# Engineering a nanobody against a DUF2019 protein

The target was a bacterial DUF2019 domain-containing protein. Its site was a mostly helical surface, with a cluster of methionines near a loop carrying a tryptophan and a glutamine.

Target sequence: MKRVKLRNLSVEQLVQLFADLSVQQDMAMMAMLQGDINKLYWKIEAVEDELKARPGDQRSALLPLYNHKNMQVRLKAAHATLALQPQTARAQLEAIAASGWQPQAGDAGMSLLSLDRGIYKPK

Starting nanobody (VHH): QVQLAESGGGLVQAGGSLRLSCAASGRISSRYIMGWFRQAPGKERDFVAGIRWSSGDTYYADSVKGRFTITRDNYKNTLYLQMDSLKPEDTAVYYCKGAELRGTEVSPDSVWGQGTLVTVSS

Predicted complex (target, then binder):
């Protein structure tokens, strides 16, 4: 993936990039390529950080991705919005966990457990 | 602990078909991803196709889309690769791989089969 100057992208472009990178990460997961999975984790994190740095914390723009067809996008969007909309994001994690779509359903379940135990503290 | 055994490799002429099998022994969890990789002589091991064990959802390398089909049989704990319209560039040792995913971590106890040779002539 080409390095993109994130500060030059609109919020809408950042949201699309977040979704595209999350789909790419899902594919890397299906290919069991740990190196690619890890690189994409940090690229997604960088997009989240740029959205967070925008006036008003623009991670709320990720909420429509809760309806994305790809479950990794849905999961990443839920995690990215936990600090802003804890009840809404928790409900989304519960929905993903109930879906049975693996591995994301199991991952959502682990996130819920970690939240309940105070181990996971979204910021 | 899962163990994997491939079969079905052989010599085939261009345009022909083969079906590879990968029998898994042991418990396959709902978080399991299985897939096929191949390694041509002097080349790196490349991804061919993957499948989510629980849902049957699949993903293919561009070089094999439309020609290869990955499937699994939950009852027999067996992964398949149907290879149609074979080309000489498909010649390689084909490996089955399985792993659990937990978050973004491929489980350290991921497993490979021993490989099965596919040779496509002419």

Residues are numbered sequentially along each chain, not by an antibody scheme. All structures and outcomes were computed, not measured by experiment.

## 1. Ser54 to Val

With Ser54 swapped to Val, the binder was predicted to bind less well. This CDR2 serine had grazed target Gln102, whereas valine found no lasting contact and may have been too bulky. Binder Arg52 gained a hydrogen bond to the target backbone, while binder Arg31 lost one.

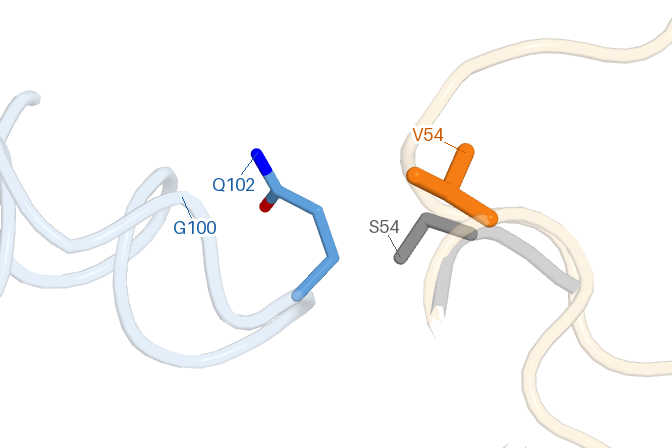
Ser54 to Val, with the old side chain gray, the new one orange, and target Gly100 and Gln102 blue. Throughout, dashed lines are the polar contacts of just the one model drawn; only those that persist from model to model count as bonds in the text.

## 2. Arg52 to Trp

Applied to the starting design, Arg52 to Trp strongly disfavored predicted binding. The CDR2 arginine had formed a salt bridge with target Asp26 and lain against target Met30 and Trp101. The variant could not be placed reliably, plausibly because a rigid, neutral indole cannot replace that charge pair.

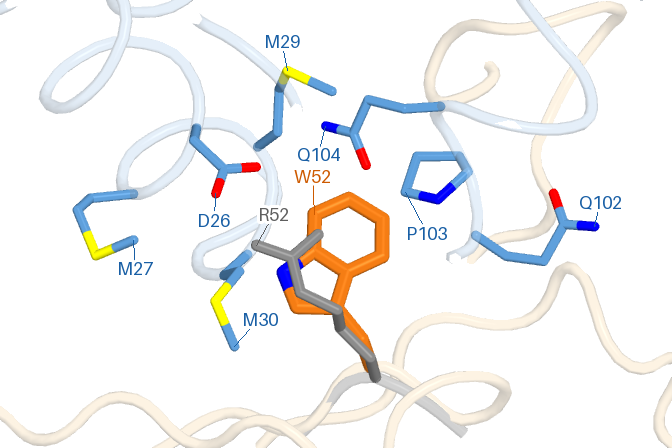
Arg52 to Trp, overlaid on the earlier pose near target Asp26, Met30 and Gln102.

## 3. Leu101 to Phe

Leu101 to Phe gave a binder expected to be tighter than the starting design. In CDR3, phenylalanine kept leucine's contacts with target Met29 and Pro103 and also reached Ile37, probably filling this hydrophobic patch more fully. Binder Arg52 and Ser54 gained hydrogen bonds to the backbone of target Gln102, although binder Arg31 lost its contacts with target Gly106 and Asp107. The swap was carried forward.

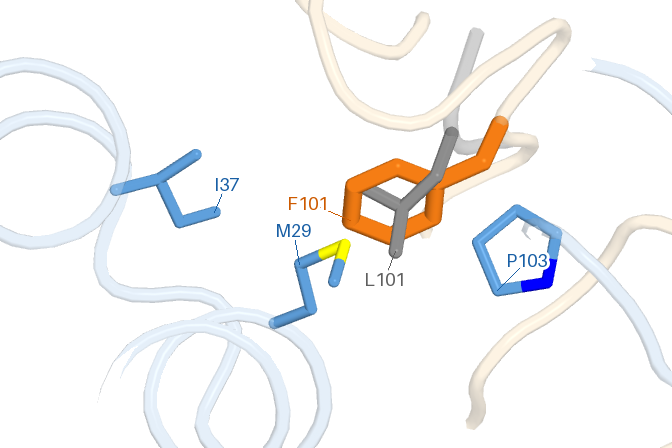
Leu101 to Phe beside target Met29, Ile37 and Pro103.

## 4. Ile51 to Val

Modelling suggested that Ile51 to Val greatly hindered recognition of the target. Both residues at this CDR2 position only brushed target Met30, so the contacts did not explain the result.

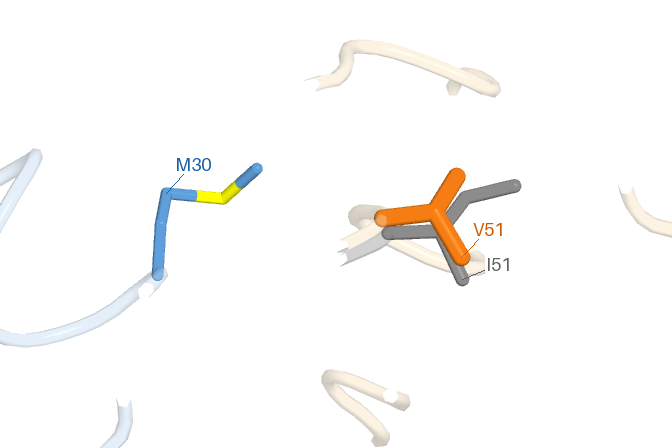
Ile51 to Val near target Met30.

## 5. Glu105 to Gln

When Glu105 became Gln, the binder was predicted to bind about equally well, and the swap was not kept. The CDR3 glutamate had contacted target Tyr41 and formed a salt bridge with target Lys76, but also sat near the target's negative Asp107. Glutamine merely skimmed target Gln34 and Asn38. Losing an attraction and a repulsion together may have balanced out.

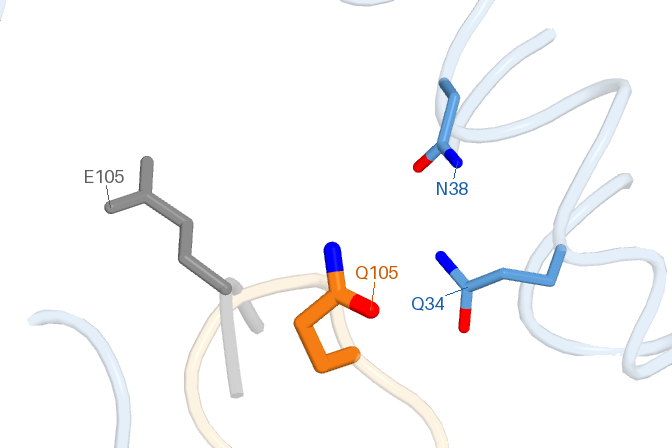
Glu105 to Gln, overlaid in the new pose near target Gln34 and Asn38.

## 6. Ser107 to Leu

Applied to the best design so far, Ser107 to Leu was neutral for computed binding. This CDR3 serine had only grazed target Gln34, and leucine found no stable partner, so its added hydrophobic surface apparently went unused. Serine stayed.

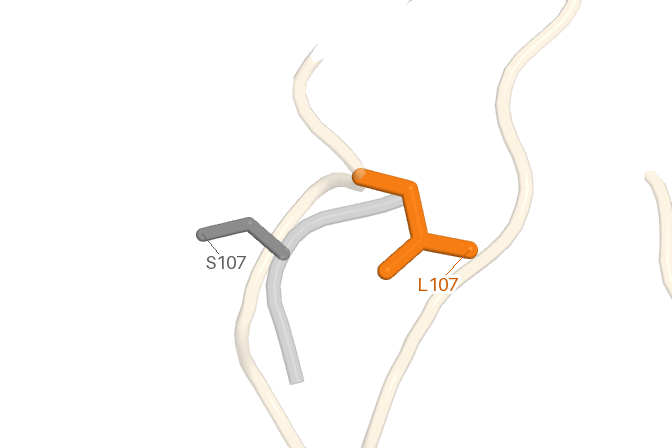
Ser107 to Leu, overlaid in the new pose, with no target residue close enough to draw.

## 7. Ser54 to Asp

Ser54 to Asp gave a binder expected to be far looser than the best design so far. Serine by now rested against target Gln102 and hydrogen-bonded to its backbone; with aspartate, no dependable binding arrangement emerged. A carboxylate is larger than a hydroxyl and cannot donate a hydrogen bond, which may have made it a poor neighbor for that backbone.

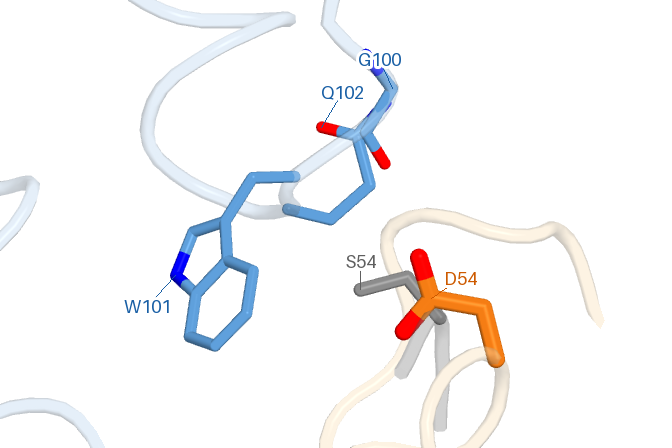
Ser54 to Asp beside target Gly100, Trp101 and Gln102.

## 8. Ile33 to Thr

The model indicated that Ile33 to Thr hindered recognition. This CDR1 isoleucine had touched target Met29, Met30 and Met32. Threonine lost the Met29 contact, and binder Arg52 let go of target Trp101 and Gln102. A smaller, polar side chain probably suited the methionine cluster less well.

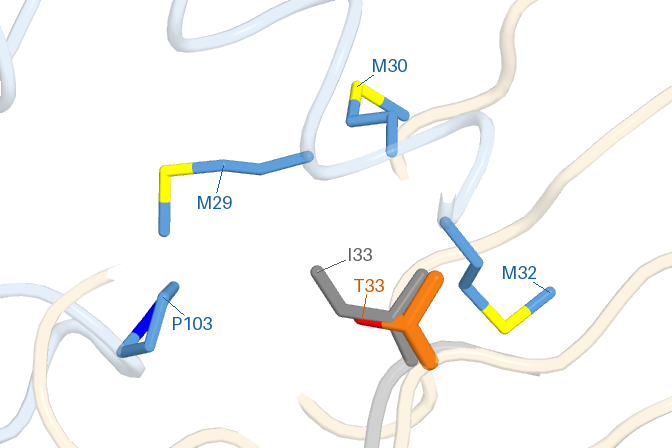
Ile33 to Thr among target Met29, Met30, Met32 and Pro103.

## 9. Phe101 to His

With Phe101 swapped to His, the binder was predicted to bind far worse. Phenylalanine had nestled among target Met29, Ile37 and Pro103, but the histidine variant had no trustworthy placement. Since leucine had also occupied this patch, hydrophobicity seemed to matter more than an aromatic ring alone.

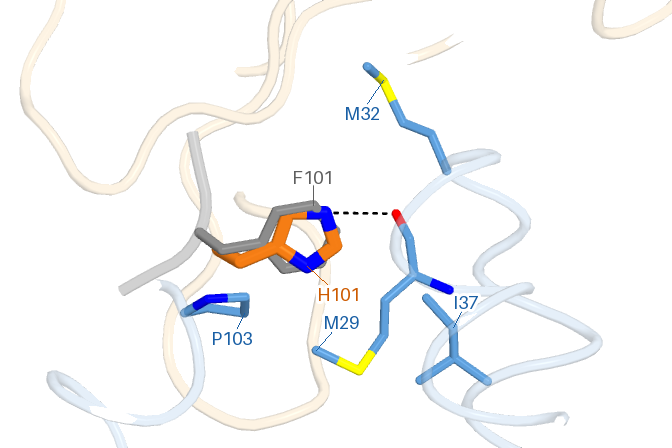
Phe101 to His among target Met29, Met32, Ile37 and Pro103.

## 10. Ser54 to Arg

In the best design so far, Ser54 to Arg strongly disfavored modelled binding. Serine's hydrogen bond to target Gln102 disappeared, arginine only brushed target Gly100, and the binder shifted. Hydrophobic, acidic and basic replacements had now all fared worse, suggesting that there was little room beside this target loop.

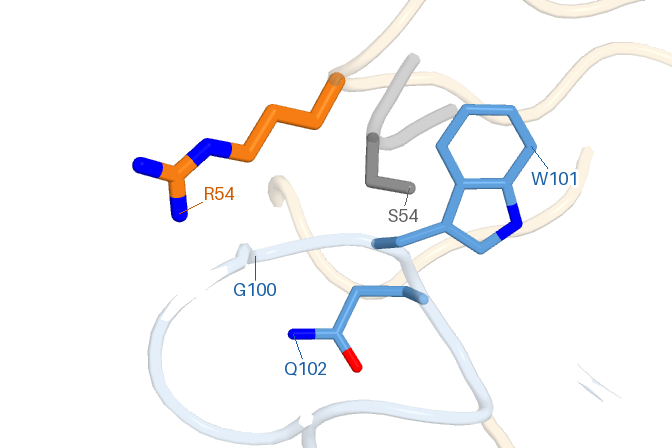
Ser54 to Arg beside target Gly100, Trp101 and Gln102.

## 11. Arg102 to Lys

Arg102 to Lys left predicted binding on par with the best design so far. The CDR3 arginine had made glancing contact with target Met110, and lysine did likewise with target Gly106 and Met110. The swap preserved the positive charge at an apparently peripheral position and was not adopted.

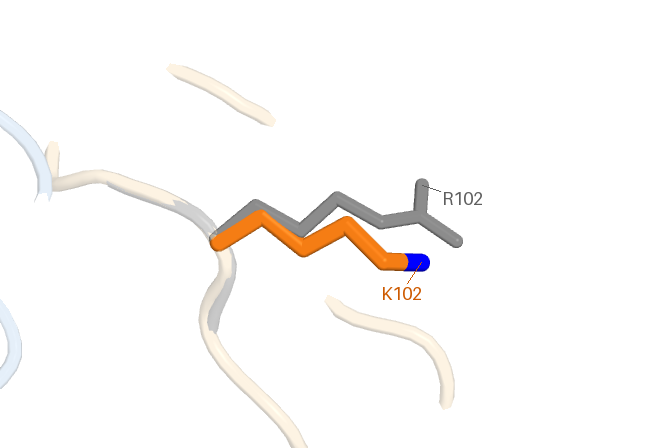
Arg102 to Lys, with no target residue close enough to draw.

## 12. Thr104 to Ser

Modelling suggested that Thr104 to Ser hindered recognition. In the model of the best design so far, this CDR3 threonine had contacted target Met29, Gln72, Pro103, Gln104 and Asp107, hydrogen-bonding to the last through both side chain and backbone. Serine kept only the backbone bond. Threonine's methyl group may have supplied packing and helped orient the hydroxyl.

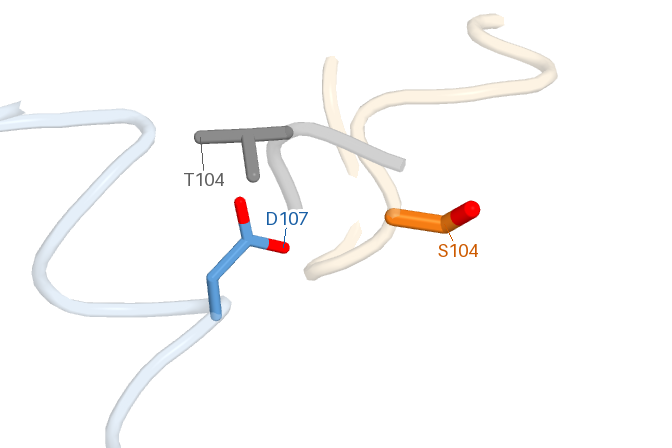
Thr104 to Ser, overlaid in the new pose near target Asp107.

## 13. Arg102 to Leu

When Arg102 became Leu, the binder was expected to bind about equally well. Leucine, like arginine, scarcely reached target Met110. Together with the lysine variant, this implied that neither charge nor exact shape mattered much here. Arginine was retained.

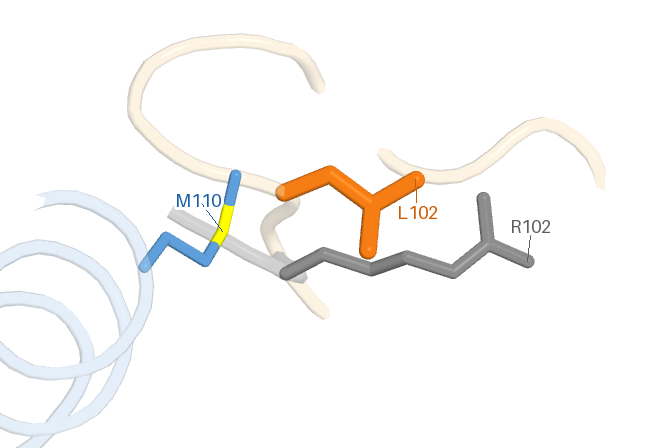
Arg102 to Leu near target Met110.

## 14. Val106 to Ile

Applied to the best design so far, Val106 to Ile favored predicted binding. In the Phe101 design, this CDR3 valine had no persistent target contact. Isoleucine lay against target Met32 and Gln34 and made a backbone hydrogen bond to Gln34, as valine had in the starting design. Its extra carbon may have helped seat the loop there. The swap was carried forward alongside Phe101.

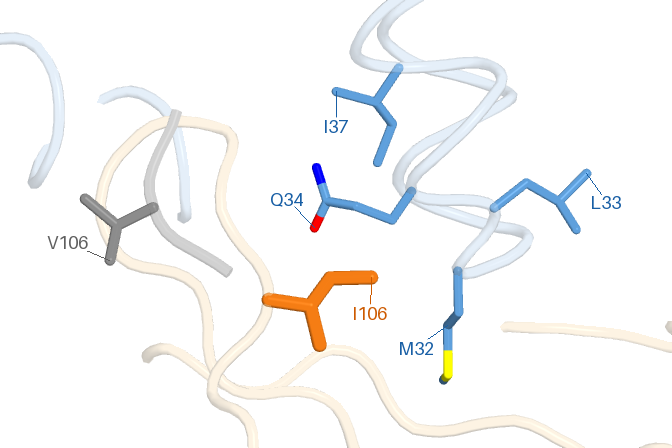
Val106 to Ile, overlaid in the new pose near target Met32, Leu33, Gln34 and Ile37.

## 15. Thr104 to Arg

Thr104 to Arg gave a binder computed to be about as tight as the best design so far. In the Ile106 design, threonine contacted target Ile37 and made a backbone hydrogen bond to target Gln34. Arginine preserved both and also reached target Tyr41. Its aliphatic stem may have offered packing that serine lacked, though the two swaps were made in different designs. Threonine stayed.

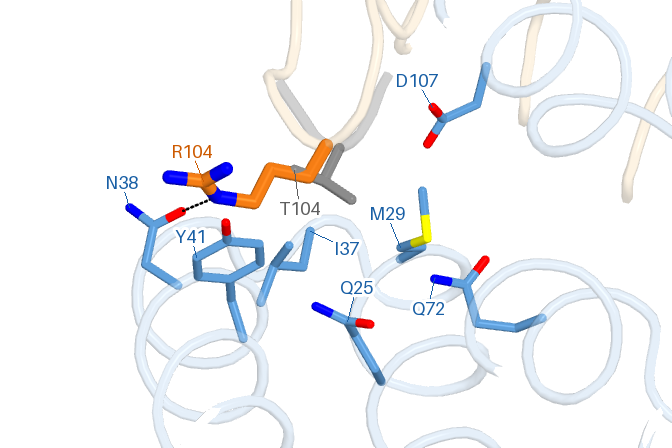
Thr104 to Arg, with target residues including Ile37, Asn38 and Tyr41.

## 16. Ser29 to Asp

The model indicated that Ser29 to Asp had little effect on recognition. Neither residue at this CDR1 position engaged the target steadily, so the new charge probably faced solvent. The swap was not kept.

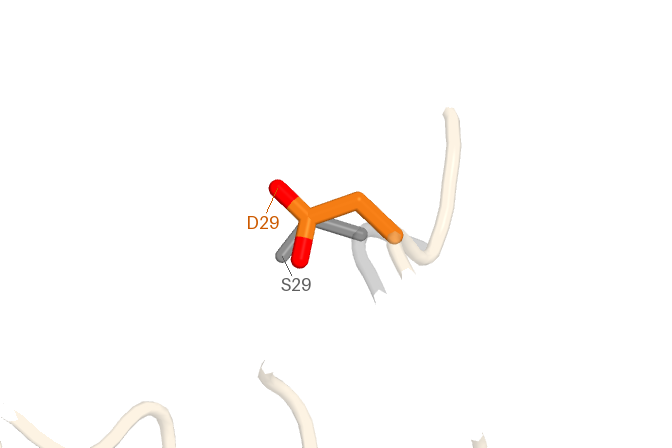
Ser29 to Asp, with no target residue close enough to draw.

## 17. Thr58 to Gly

With Thr58 swapped to Gly, the binder was predicted to bind about as well as before. Both residues only grazed target Met30, suggesting that this CDR2 side chain contributed little. Binder Ile33 lost contact with target Met32 at no evident cost. Threonine was retained.

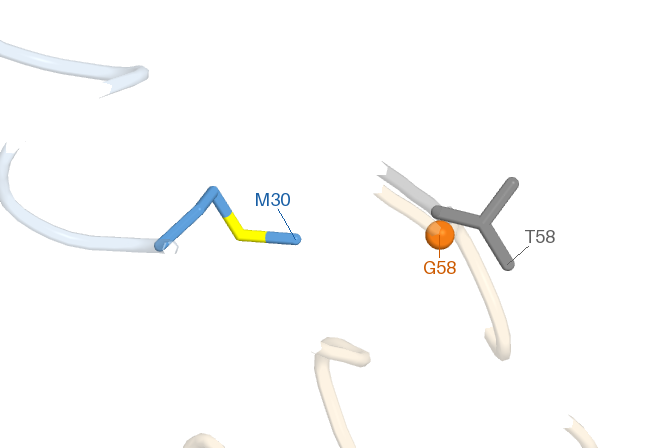
Thr58 to Gly near target Met30.

## What this target wants from a binder

The best design overall combined Leu101 to Phe with Val106 to Ile. It was predicted to bind far better than the starting design, and its interface was modelled with confidence.

Final sequence: QVQLAESGGGLVQAGGSLRLSCAASGRISSRYIMGWFRQAPGKERDFVAGIRWSSGDTYYADSVKGRFTITRDNYKNTLYLQMDSLKPEDTAVYYCKGAEFRGTEISPDSVWGQGTLVTVSS

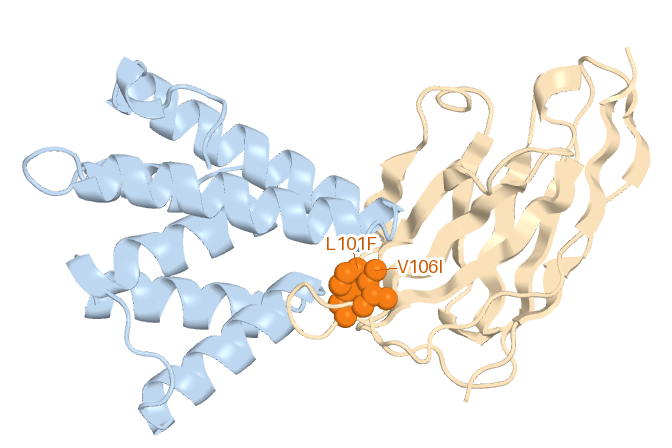
The final complex, with the target pale blue, the binder pale orange, and binder Phe101 and Ile106 as orange spheres.

The predictions favored hydrophobic coverage of the target's methionine cluster and its neighbors. At binder position 101, a large nonpolar side chain spanned target Met29, Ile37 and Pro103. Isoleucine suited binder position 106, against target Met32 and Gln34, and position 33, against target Met30 and Met32. Binder Phe37, Phe47 and Tyr59 also lined this surface but were never varied.

They also favored specific polar contacts: binder Arg52 paired with target Asp26, and the small binder Ser54 hydrogen-bonded to the backbone of target Gln102. Binder positions 104 and 106 held target Gln34 through backbone hydrogen bonds, and 104 appeared to need more side chain than serine offered.

The predictions argued against enlarging binder Ser54, replacing Arg52 with a bulky aromatic, putting polar residues at 33 or 101, and shortening Ile51, despite its slight contact. The swaps tried at binder positions 29, 58, 102, 105 and 107 made little difference. The favored changes were modest enlargements of hydrophobic side chains already near hydrophobic target surface.